# A nanobody against a putative phage phosphohydrolase

The target is a putative metal-dependent phosphohydrolase from unclassified Caudoviricetes, possibly one domain of it.

Target sequence: MTQHYPLFWKWAHRFLSINNGQELYLLYTEPHRFYHNIDHIERLLGLMEEHVTNVDGRVLDILAAAILFHDAAYYINSKHNEELSAAYGAGKLRNQFNSSELNLLERIILATKSHTHSKWDHYLSLPMKAMLDFDLWDIGSDWNTFYQNTVKIRAEFGNVPTEEFARGRRAFFQTLLDSPRIFREFTDREEQARANLVREYDLLASDTFRKDLDTAAFQLRVSPK

Starting nanobody: QVQLVESGGGLVQAGGSLRLSCAASGSISSFNSIGWYRQAPGKQRELVAVILNDGKTLYADSVEGRSTISSDNAKNTVYLQLSSLKPEDTAVYYCNAAVVYGSGKGLGDDYWGQGTQVTVSS

Residues are numbered sequentially along each chain, without an antibody numbering scheme. All structures and binding effects here are computed; none was measured.

The starting design gathers around the target loop from Tyr75 to His80. Binder Ser33 and Tyr37 hydrogen-bond to target His80, CDR2 rests on target Tyr75 and Ser78, and binder Asp110 forms a salt bridge with target Lys79. CDR3 also reaches the target helix bearing Phe165, Arg169 and Phe172.

## Glycine 102 to histidine, serine 103 to glycine

Following these CDR3 replacements, the binder is predicted to bind more strongly. Gly102 only grazed the target, whereas His102 hydrogen-bonds to target Asn77, Glu164 and the Ile76 backbone and packs against Phe157 and Val160. Its ring suits a site with both polar and greasy walls. Gly103 gives up the serine's bonds to the backbone of target Phe165 and Arg169. The pair is carried forward as the running best.

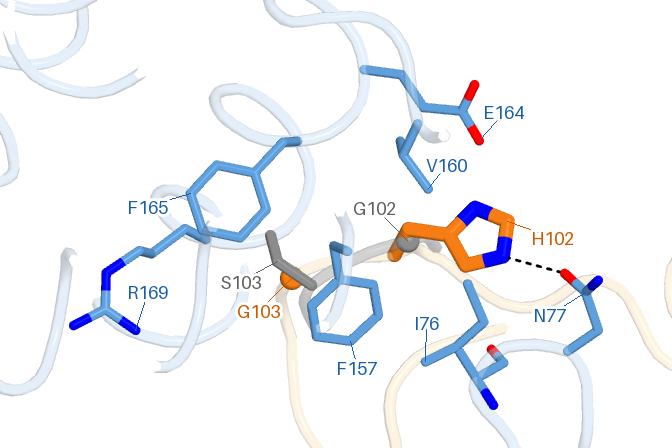
Glycine 102 to histidine and serine 103 to glycine near target Asn77, Phe157 and Glu164, with old side chains gray, new ones orange and target residues blue. Each close-up shows one of several predicted models, with close polar atoms joined by dashes; a bond that most other predictions lack is treated as absent in the text.

## Leucine 52 to methionine

After this CDR2 replacement, the modelled binder holds on far more loosely than the running best. Leucine touched target Tyr75 and Ser78; methionine keeps only Ser78. The branched side chain probably fits this loop better than a flexible, straight one.

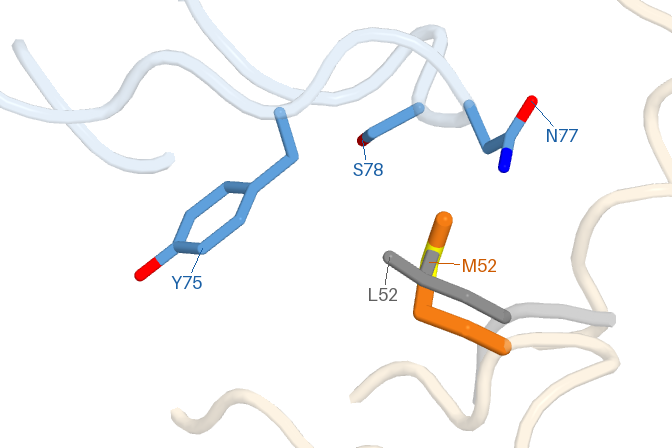
Leucine 52 to methionine beside target Tyr75, Asn77 and Ser78.

## Leucine 58 to asparagine, aspartate 110 to arginine

The predicted call on this mutant: far worse. Framework-adjacent Leu58 of CDR2 loses its packing on target Tyr75 and Leu84, and reversing the charge at CDR3 position 110 removes the salt bridge to target Lys79. The binder docks differently, with Asn58 bonding to the backbone of target His117 and Lys119, and Arg110 pairing with target Asp178. These new partners apparently do not compensate.

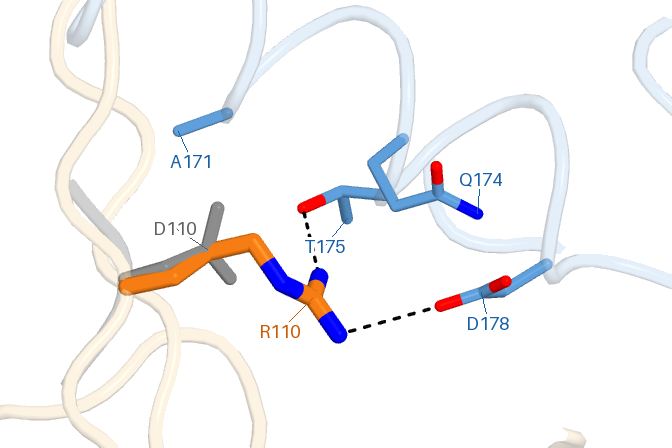
Aspartate 110 to arginine near target Thr175 and Asp178, with the old binder laid onto the new pose.

## Valine 99 to isoleucine

With this CDR3 replacement, the binder is expected to bind more strongly. Both side chains merely brush target Lys79, so the contacts do not explain the gain; the extra carbon may support the binder's own loop. Ile99 joins the running best.

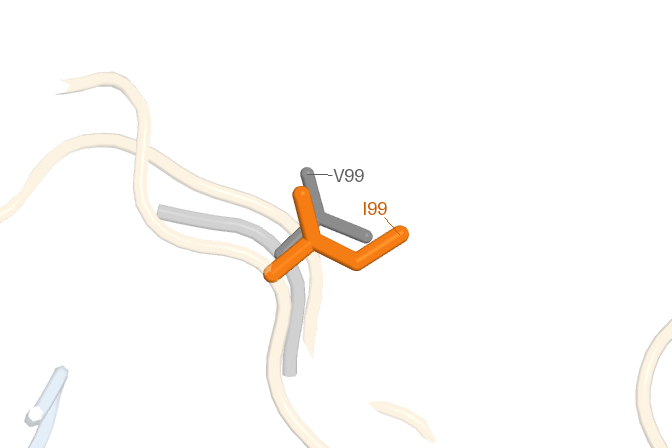
Valine 99 to isoleucine, with no target residue close enough to draw.

## Glycine 103 to serine, aspartate 110 to leucine

After these replacements, the predicted hold is far looser, and no reliable pose emerges. Binder Gly103 lay lightly against target Phe165, Gly168 and Arg169, while Asp110 paired with target Lys79. Crowding at the first site or the missing charge at the second could be responsible.

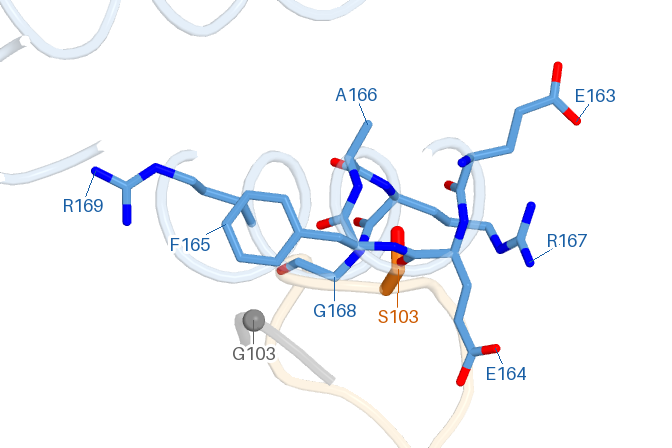
Glycine 103 to serine beside target residues Glu163 to Arg169, with the mutant laid onto the earlier pose.

## Histidine 102 to leucine, glycine 104 to alanine

The computed verdict on this pair: far worse. Leu102 still packs on target Phe157 and Val160 but cannot make the histidine's hydrogen bonds. Ala104 presses on target Gly168, which glycine only skimmed. Greasy contact alone seems insufficient at 102, although the alanine may share the blame.

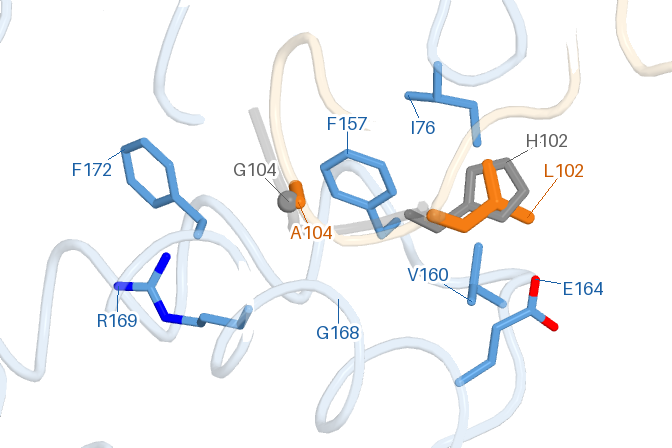
Histidine 102 to leucine and glycine 104 to alanine near target Phe157, Val160 and Gly168.

## Histidine 102 to glycine

Following this reversion, predicted binding is much weaker. Both the hydrogen bonds and the packing on target Phe157 and Val160 disappear. Because nothing else is replaced, this mutant shows that the histidine itself matters in this design.

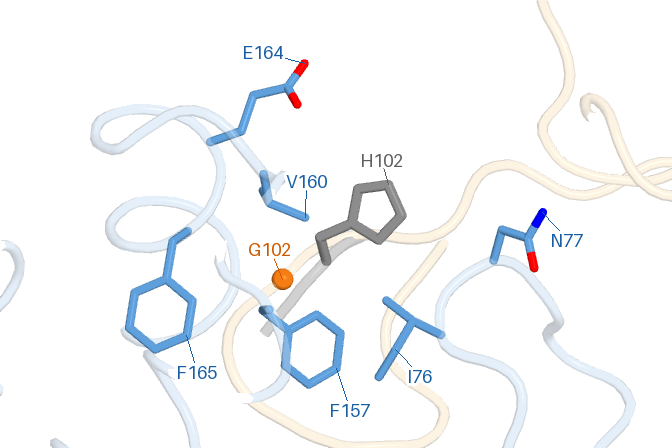
Histidine 102 to glycine near target Ile76, Asn77, Phe157 and Glu164.

## Serine 33 to aspartate, lysine 105 to glycine

After these replacements, the modelled binder grips more tightly than the running best. In CDR1, Ser33 had become only a glancing contact; Asp33 hydrogen-bonds to target Ser78, His80 and the Lys79 backbone, a cluster of donors well suited to a carboxylate. In CDR3, Gly105 surrenders the lysine's salt bridge to target Asp135 and its packing on His115 and Phe172. Both replacements are carried forward, though their separate shares are unknown.

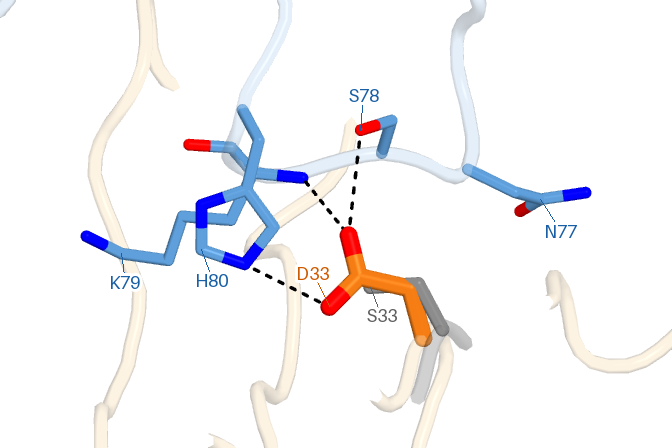
Serine 33 to aspartate beside target Ser78, Lys79 and His80.

## Histidine 102 to glutamine, glycine 108 to arginine

The predicted call here: worse. Gln102 keeps the bond to the target's Ile76 backbone and the packing on Phe157 and Val160, but loses the bonds to Asn77 and Glu164. Arg108 finds no lasting partner, where glycine had brushed target Lys79. Glutamine appears to be an incomplete stand-in for histidine, although the arginine could also be costly.

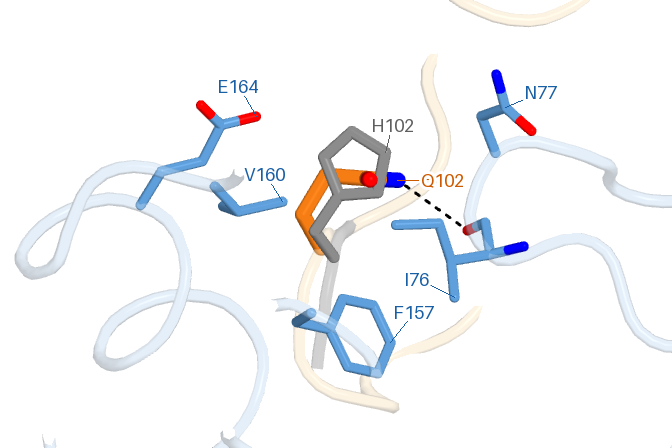
Histidine 102 to glutamine among target Ile76, Asn77, Phe157 and Glu164.

## Lysine 56 to tryptophan, glycine 103 to tyrosine

With these two aromatics, the binder is expected to bind far more weakly, and it has no dependable pose. Lys56 of CDR2 had packed on target Tyr75, and Gly103 lay against the target helix near Gly168. A tyrosine there plausibly lacks room, but the tryptophan's effect cannot be separated.

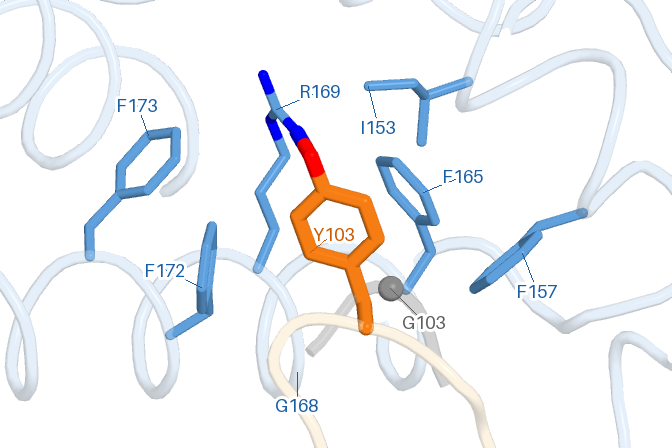
Glycine 103 to tyrosine near target Phe157, Phe165, Gly168 and Phe172.

## Glycine 103 to serine

After this single replacement, the computed hold is far looser. Ser103 packs on target Phe157, the pose shifts, and binder Asp33 and Tyr37 lose contacts with target His80. Serine was accommodated in the starting design, so the need for glycine probably depends on later changes, perhaps the neighboring His102.

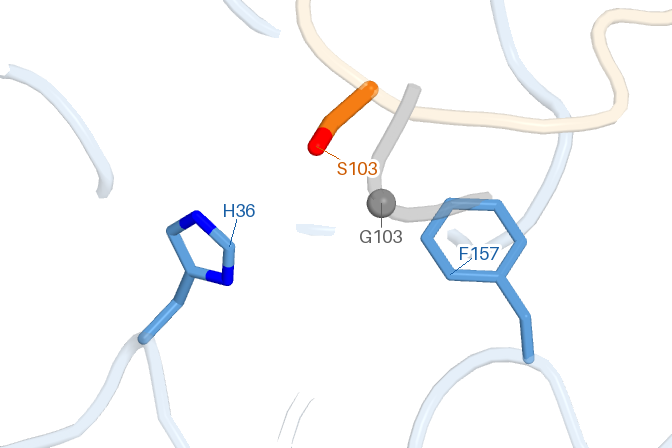
Glycine 103 to serine near target His36 and Phe157, with the old binder laid onto the new pose.

## Asparagine 96 to aspartate, leucine 107 to alanine

The modelled verdict on these CDR3 replacements: far worse. Asp96 hydrogen-bonds to target His80, as the asparagine did. Ala107, however, abandons the leucine's patch on target Ala171, Phe172 and Thr175. Lost hydrophobic packing is the likelier cause, though the added charge may contribute.

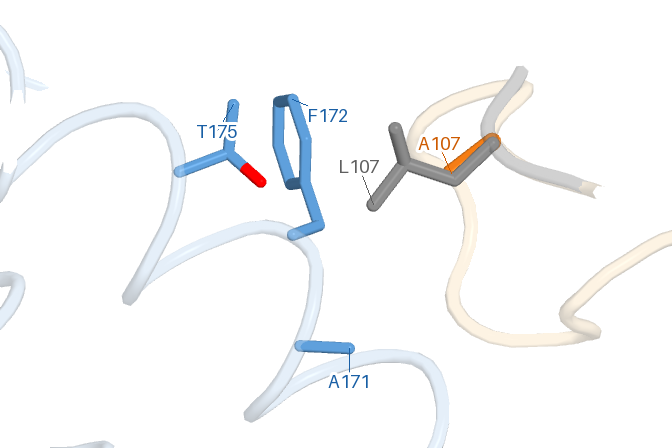
Leucine 107 to alanine beside target Ala171, Phe172 and Thr175.

## Aspartate 33 to asparagine

Following this replacement, the binder is predicted to bind more weakly. Asn33 retains a bond to target His80 and gains one to the Asn77 backbone, but loses those to Ser78 and the Lys79 backbone. Since the side chains are similar in size, the site seems to prefer two charged acceptor oxygens.

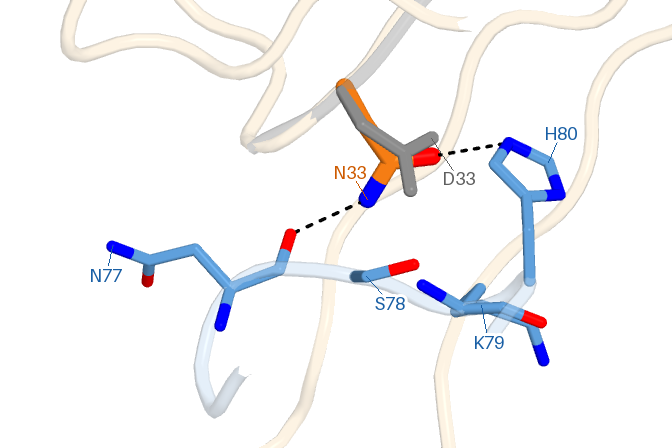
Aspartate 33 to asparagine against target Asn77, Ser78, Lys79 and His80.

## Aspartate 33 to leucine

After this replacement, the expected grip is far looser, with no convincing pose. Leucine has roughly aspartate's shape but offers no hydrogen bonds, probably leaving the polar groups of target Ser78, Lys79 and His80 unsatisfied.

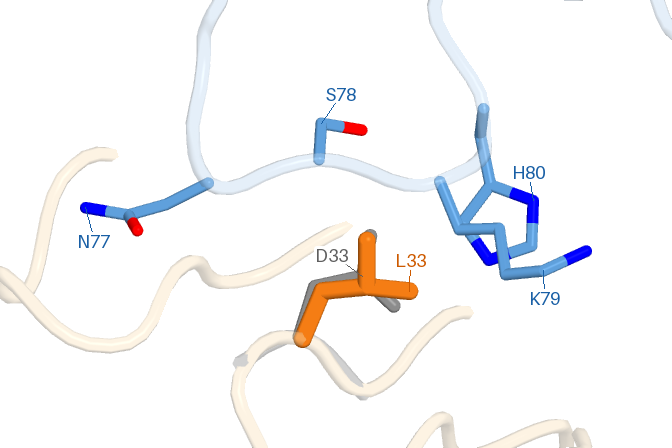
Aspartate 33 to leucine beside target Ser78, Lys79 and His80, with the mutant laid onto the earlier pose.

## Glycine 105 to glutamate, leucine 107 to serine

The predicted call on this mutant: worse. Glu105 packs on target Phe172, which glycine hardly reached, but Ser107 vacates the leucine's patch, and binder Asp110 loses its salt bridge to target Lys79. Shrinking residue 107 again accompanies a decline, perhaps softened here by the glutamate's contact.

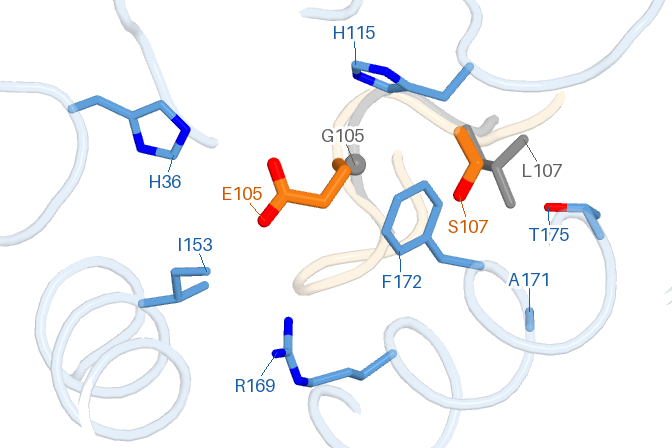
Glycine 105 to glutamate and leucine 107 to serine near target Ala171, Phe172 and Thr175.

## Asparagine 96 to phenylalanine, aspartate 110 to leucine

With these replacements, computed binding is weaker. Phe96 trades a hydrogen bond to target His80 for packing against it, and Leu110 loses both packing and the salt bridge with target Lys79. This part of the target loop appears to favor polar partners.

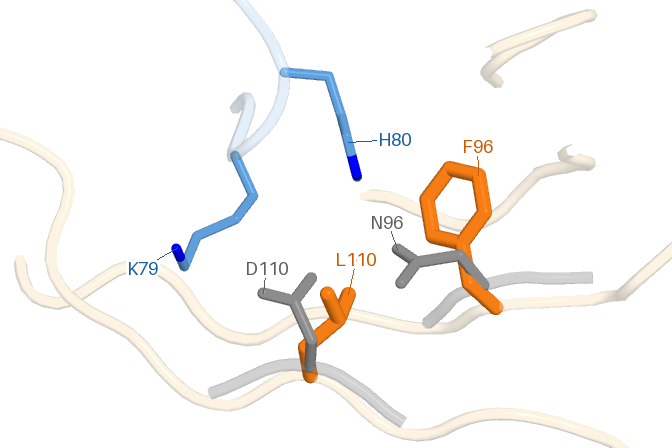
Asparagine 96 to phenylalanine and aspartate 110 to leucine beside target Lys79 and His80.

## Valine 100 to alanine, histidine 102 to glycine

After these CDR3 replacements, the modelled binder holds on far more loosely. Val100 covered target Asn77, Ser78 and Lys79, whereas alanine reaches only Lys79. Gly102 again forfeits the histidine's bonds and packing. That loss was severe by itself earlier, so the alanine's cost remains uncertain.

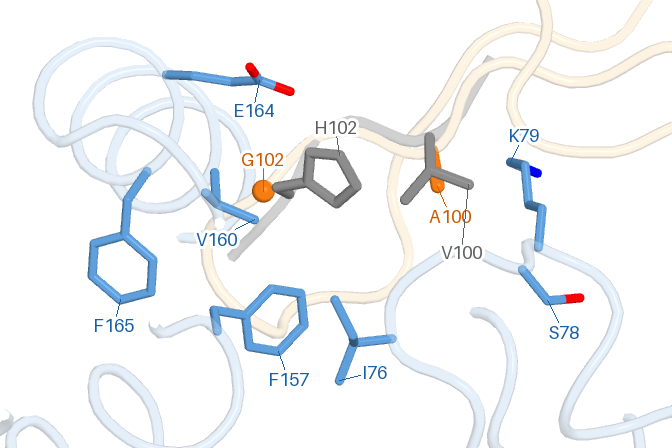
Valine 100 to alanine and histidine 102 to glycine near target Ser78, Lys79, Phe157 and Glu164.

## What the target wants

The best design carries Asp33, Ile99, His102, Gly103 and Gly105. It is predicted to bind far better than the start, with a confidently modelled interface.

Final sequence: QVQLVESGGGLVQAGGSLRLSCAASGSISSFNDIGWYRQAPGKQRELVAVILNDGKTLYADSVEGRSTISSDNAKNTVYLQLSSLKPEDTAVYYCNAAIVYHGGGGLGDDYWGQGTQVTVSS

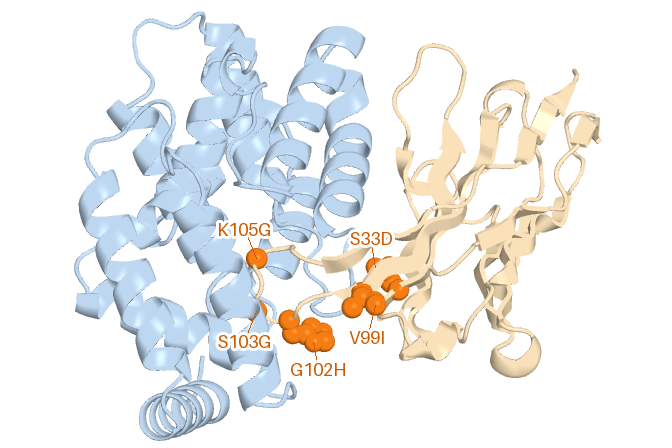
The final complex, with the target pale blue, the binder pale orange and side chains that differ from the start as orange spheres.

The predictions favor a binder that meets the target's Tyr75–His80 loop with well-placed polar groups. The clearest preferences are aspartate at binder position 33, bonding to target Ser78, Lys79 and His80, and histidine at 102, bridging that loop to target Phe157, Val160 and Glu164. In this setting they also favor glycine at 103, leucine at 52 and isoleucine at 99.

Combined replacements suggest, less firmly, keeping binder Asp110 opposite target Lys79, Asn96 beside target His80, Leu58 on target Tyr75 and Leu84, and Leu107 on the patch around target Phe172. The predictions discourage a side chain at binder position 103, greasy substitutes for polar contacts at 33, 102 or 110, and small residues at 102 or 107.